# A helical minibinder against a Vibrio diphosphokinase

The surface we are looking at lay along two helices of the target and their neighboring loops, with small nonpolar side chains on one helix and bulkier ones on the other. It belonged to Vibrio 2-amino-4-hydroxy-6-hydroxymethyldihydropteridine diphosphokinase, an enzyme of folate synthesis.

The target: MNRVYLGLGSNIEPLKHCVQAIVAIKAVSSAVRCSTAYQSDAVGFDGPRFVNLVVEMETELSLEQVATFCRELEFTLGRPELAEKNQNRSIDIDILLFNDLISNTPSIPRADIHQFAFVLLPMYELAPNLVIPGTVTSISQLWEQRQHQLLVQQPITPIQLDC

The starting binder, 63 residues long: NEEEEEEEEFEELLIEELEKLAEKFKKKINFESAKKYLKALREILKYPSPEEQAKKAKEFLSQ

A model of the two together, with the target as the first chain:
């Protein structure tokens, strides 16, 4: 049984696509917990606002199998040509953590945890006491250290999404 | 808007049917069951409207 944290993001019909992704994740999980979803402005391009959340899943799938499942789910929800040339996303599903594993391909722990309020705040909600693999820093310690800077630079607003 | 409200009703129905389908596969969590769910979802999403997608999802539940 593996504990996995997935970052979800979408700015094309984002509530629809996030909910469909969560239902698919539930199909391969013995347990699922979702963070609050957060809306934010697109960064680095002109586009619709994003909705992001984190999903904690318990699964018997391996890291490779989870990665394949996430990639195929992204394609199933409508992605391949847009992903290459367009920063709008029907759904983007990233593996943030797999258990206490440190990996380079895919990069785990994913750097997004440190870089984005719309990842770190959801992680804080789900797993405040989790120590980030390869460090001595818990998610709550990281949030305490980074929240002011992140929230000033990256305003986010909670939005209702049923898990 | 009556047309928009009707589409929202079918989107909700589709989600309900997909949740039932996910629970059906959840009993045997393994990679083969995961691939079967995604295959079913791809077939369902080929239909252009939420109403048709929900109808297709119901067909998978009866298998």

The binder's first helix ran along target V19, V23 and A27, while its second reached across to target F69, L73 and T76. All structures and binding outcomes here were predicted by computer, with nothing measured experimentally.

## 1. Positions 18 and 29

We began with L to Y at position 18 and I to Y at position 29. L18, in the first helix, grazed target Q20 and V23; I29, in the connecting loop, rested on target V28, S29 and S30.

The pair came out behind in the prediction, so the start remained the working design. Y18 settled on target Q20 and Y29 kept the loop's partners, but binder A22 and A34 lost their packing on target A27 and V28, respectively. Despite gains elsewhere, the larger rings may have shifted the fit.

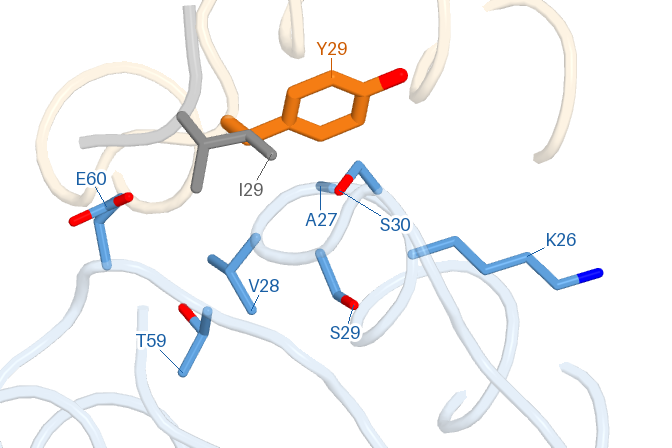
I to Y at position 29 near target V28, S29 and S30, with the old side chain gray, the new one orange and target residues blue. These views use one predicted model apiece and draw its polar contacts as dashes; only those that persist from model to model count as bonds in the text.

## 2. Positions 26, 34, 40 and 42

Next came K to R at position 26 and, in the second helix, A to G at position 34, A to K at position 40 and R to G at position 42. Binder K26 touched target S30, A34 met target V28 and F69, and R42 met target T76; A40 had no steady partner.

This variant was superior by the score and became the working design. R26 lay against target K26 and A27, both glycines made only faint contact, and K40 stayed free. Binder F31 gained target F69, perhaps because G34 left room, though no substitution could be credited alone.

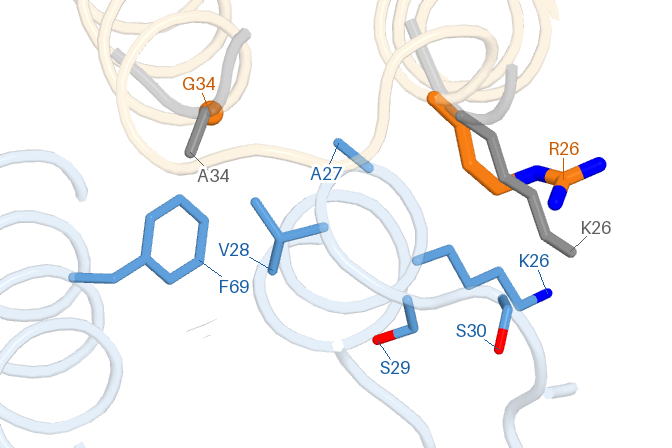
K to R at position 26 and A to G at position 34, with target K26, A27, V28 and F69.

## 3. Positions 30 and 39

This trial paired N to G at position 30 with K to R at position 39. Loop residue N30 brushed target V28 and L61, while K39 had no lasting contact.

The prediction hardly moved, and neither was kept. G30 still brushed target L61, and R39 found no partner. Binder E19 gained a salt bridge to target K26, possibly offsetting packing lost by binder I29.

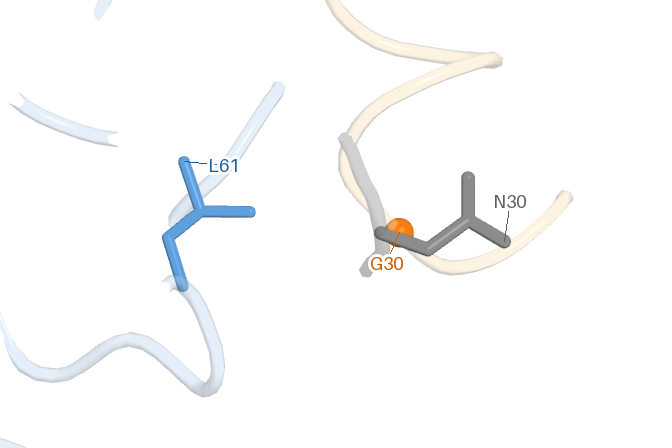
N to G at position 30, beside target L61.

## 4. Positions 11, 22, 38 and 41

Here we had E to L at position 11, A to V at position 22, L to V at position 38 and L to W at position 41. E11 formed a salt bridge with target K16, and A22 sat on target V23 and A27. L38 met target F69, E72 and L73, and L41 met target T76.

The variant fell far behind in the prediction and was dropped, with no reliable placement on the target. Crowding at 22 or 41, a gap at 38 or the missing charge could each have contributed.

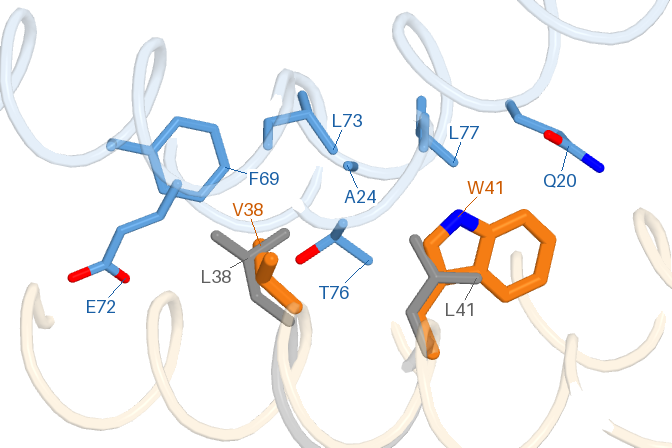
L to V at position 38 and L to W at position 41, with target F69, L73 and T76.

## 5. Position 37

A single substitution followed, Y to D at position 37. This second-helix tyrosine covered target A24 and A27.

The result was expected to be a much weaker binder and was discarded. No dependable bound arrangement emerged. A short, charged aspartate was probably a poor replacement for a ring covering the alanines' methyl groups.

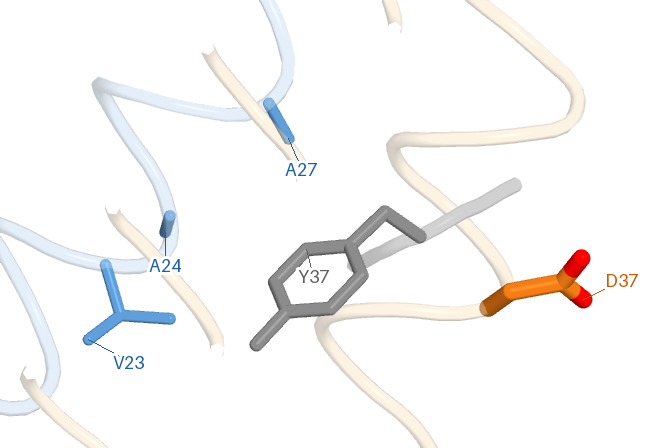
Y to D at position 37, overlaid on the earlier pose near target V23, A24 and A27.

## 6. Position 25

Back in the first helix came F to H at position 25, where the ring only skimmed target A27.

By the score it was a tie, and F25 stayed. Histidine skimmed the same alanine, although binder I29 lost its packing on target V28. The phenylalanine apparently contributed little to the interface.

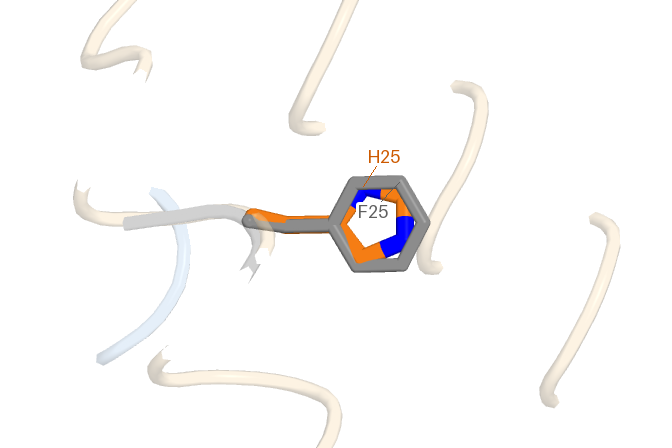
F to H at position 25, with no target residue near enough to draw.

## 7. Positions 19 and 26

Now consider E to Y at position 19 with R to Q at position 26. E19 leaned on target V23, and R26 on target K26 and A27.

This pair finished level in the prediction and was not adopted. Q26 kept both partners and hydrogen-bonded to the backbone of target K26, while Y19 only grazed target V23 and K26. Binder E11 also neared the like-charged target E13, so gains and losses may have canceled.

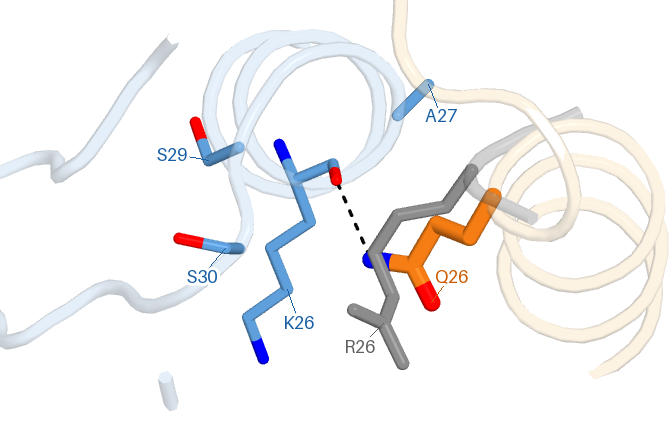
R to Q at position 26, beside target K26, A27, S29 and S30.

## 8. Positions 22 and 34

Two small residues grew: A to E at position 22 and G to S at position 34. A22 sat against target V23 and A27; G34 lightly touched target V28 and F69.

The variant was far inferior by the score and was set aside. Notice that it added contacts: E22 reached target K26 and hydrogen-bonded to the backbone of target A27, and S34 pressed on target F69. But binder R26 lost target A27, and binder F31 lost target F69. Either larger side chain may have displaced its neighbors or buried a polar group at a cost.

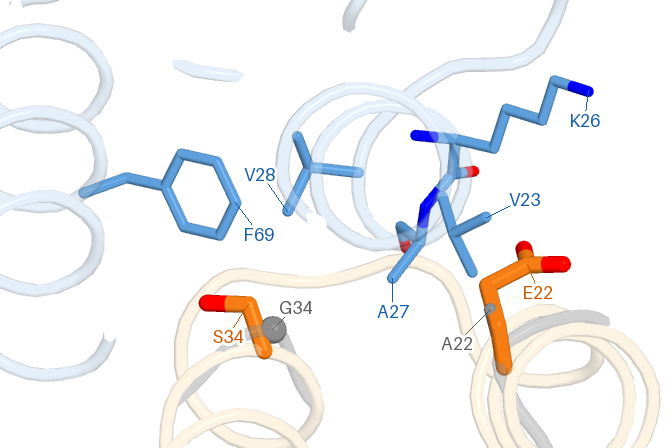
A to E at position 22 and G to S at position 34, with target V23, K26, A27 and F69.

## 9. Positions 22, 31, 34 and 38

This trial combined A to N at position 22, F to T at position 31, G to M at position 34 and L to V at position 38. F31 nestled among target L61, Q65, T68 and F69. L38 and, faintly, G34 shared that F69, while A22 faced target V23 and A27.

A far weaker binder was expected, and the working design stood. The variant could not be placed with confidence. Shrinking large nonpolar residues while enlarging small ones plausibly spoiled the match in shape.

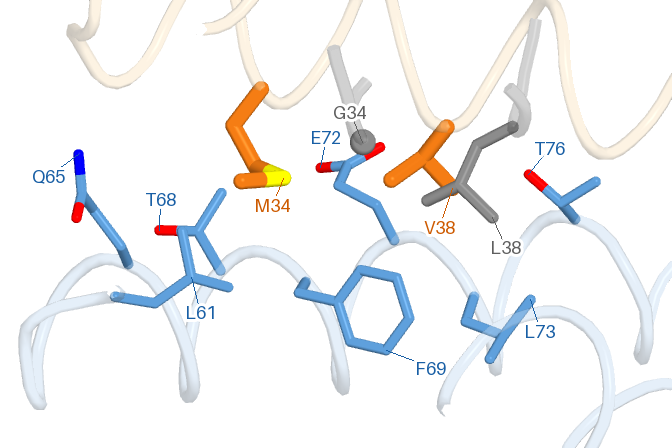
L to V at position 38 and G to M at position 34, with target F69, E72 and L73.

## 10. Positions 17 and 42

Then came E to Y at position 17 and G to A at position 42. E17 had no regular partner, and G42 just reached target T76.

Predicted binding was essentially unchanged, and neither carried forward. Y17 stayed unengaged and A42 remained marginal, which may explain the tie. Binder E11 lost packing on target K16 and approached target E13.

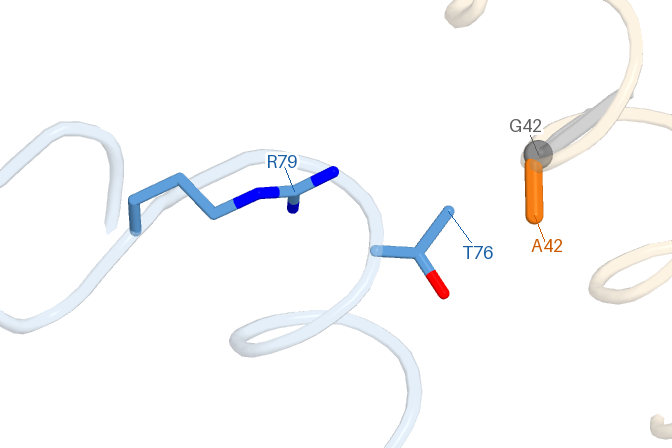
G to A at position 42, near target T76 and R79.

## 11. Positions 14, 18, 30 and 46

The substitutions were L to F at position 14, L to E at position 18, N to Q at position 30 and K to L at position 46. Both leucines brushed target Q20, with L18 also near target V23. N30 grazed target V28 and L61, and K46 had no steady contact.

This set came out far behind in the prediction and was dropped. It had no trustworthy pose, and such light earlier contacts did not explain so large a loss.

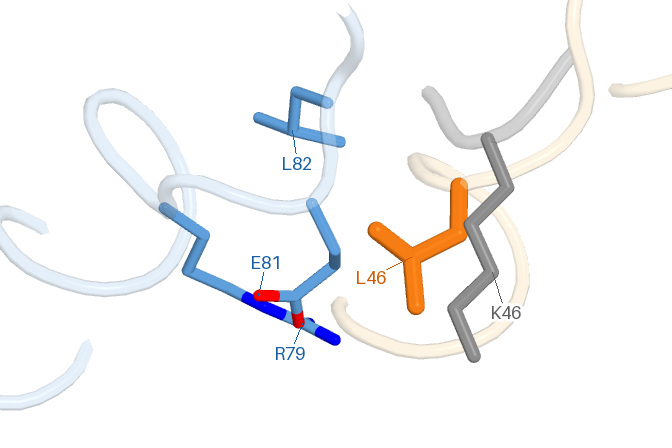
K to L at position 46, overlaid on the earlier pose near target R79, E81 and L82.

## 12. Position 49

Beyond the second helix, S to T at position 49 altered a loop residue with no stable target contact.

The score was about the same, so serine remained. Threonine made no steady contact either, as one might expect of a conservative change outside the interface.

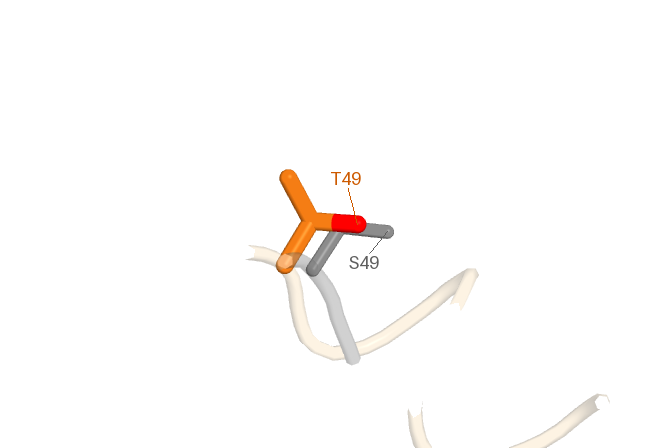
S to T at position 49, with no target residue in drawing range.

## 13. Positions 25 and 29

Take F to Y at position 25 with I to N at position 29. F25 skimmed target A27, while I29 lay across target V28, S29 and S30.

The pair came out ahead in the prediction and became the working design. Y25 had no steady partner and N29 merely brushed target E60, but binder E19 gained a salt bridge to target K26. Releasing the loop may have let the helices settle, though the substitutions were not separated, and the same bridge had accompanied a tie in trial 3.

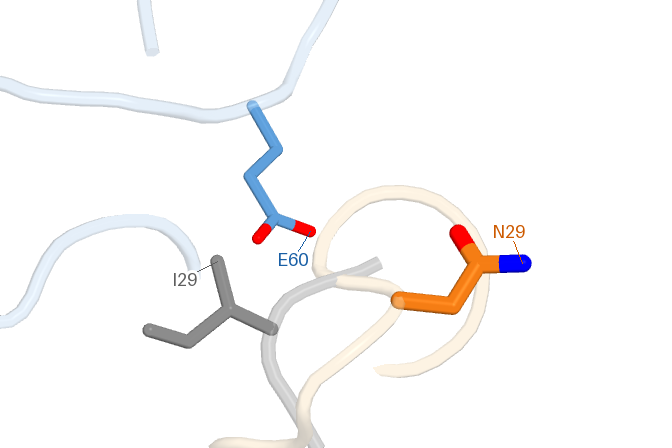
I to N at position 29 near target E60, with the earlier binder overlaid on the variant's pose.

## 14. Position 46

Next was K to A at position 46, late in the second helix, where lysine had no persistent partner.

This variant was expected to be a stronger binder and was carried forward. Alanine had no partner either, so the contacts left the gain unexplained.

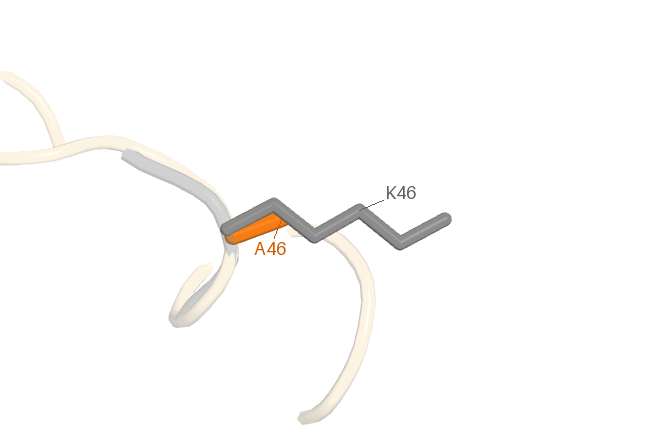
K to A at position 46, with no target residue close enough to show.

## 15. Positions 26 and 31

Here R to V at position 26 accompanied F to Y at position 31. R26 by now touched target A27 and S29, and F31 met target L61, Q65, T68 and F69.

The pair proved inferior by the score and was not kept. V26 retained only target A27, Y31 only target L61 and Q65, and binder E19 lost its salt bridge. Valine's short reach or tyrosine's added hydroxyl could have been responsible.

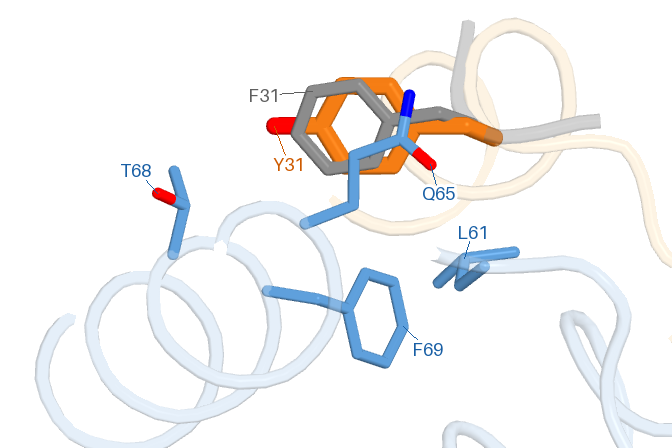
F to Y at position 31, among target L61, Q65, T68 and F69.

## 16. Position 41

This trial made one substitution, L to K at position 41, where leucine rested on target T76.

The prediction put it far behind, with no credible bound pose, and leucine stayed. A charge was probably unwelcome so near target L73 and L77.

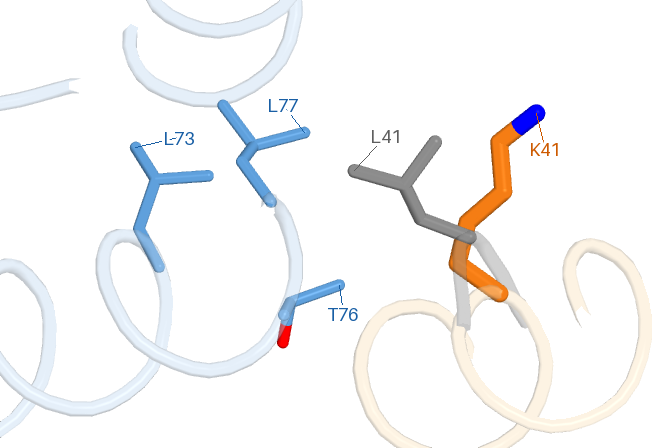
L to K at position 41, overlaid on the earlier pose near target L73, T76 and L77.

## What the predictions favored

The best design came from trial 14 and included the substitutions of trials 2 and 13. It was far superior to the start by the score, with a confidently modeled interface.

Its sequence: NEEEEEEEEFEELLIEELEKLAEKYRKKNNFESGKKYLKKLGEILAYPSPEEQAKKAKEFLSQ

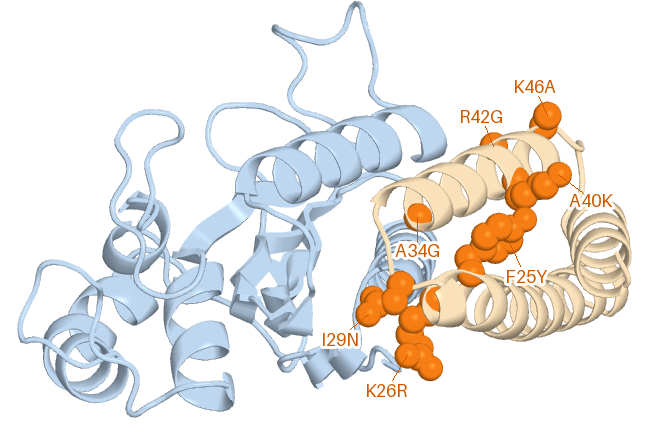
The final complex, with the target pale blue, the binder pale orange and side chains that differ from the start as orange spheres.

So what did this target want? The predictions favored large hydrophobic side chains on the binder's second helix: F31 against target L61 and F69, Y37 over target A24 and A27, L38 against target F69 and L73, and L41 on target T76. The evidence was clearest at 37 and 41, where a single charged replacement was very costly.

On the first helix, the favored design kept I15 on target V19, acidic E19 paired with target K26, and a long polar side chain at 26. It had small residues at 22 and 34, alanine at 46, and no need for hydrophobic packing at 29.

The predictions argued against charge in the nonpolar patch and, from combined substitutions only, against enlarging 22 or 34, shortening 38 or replacing F31.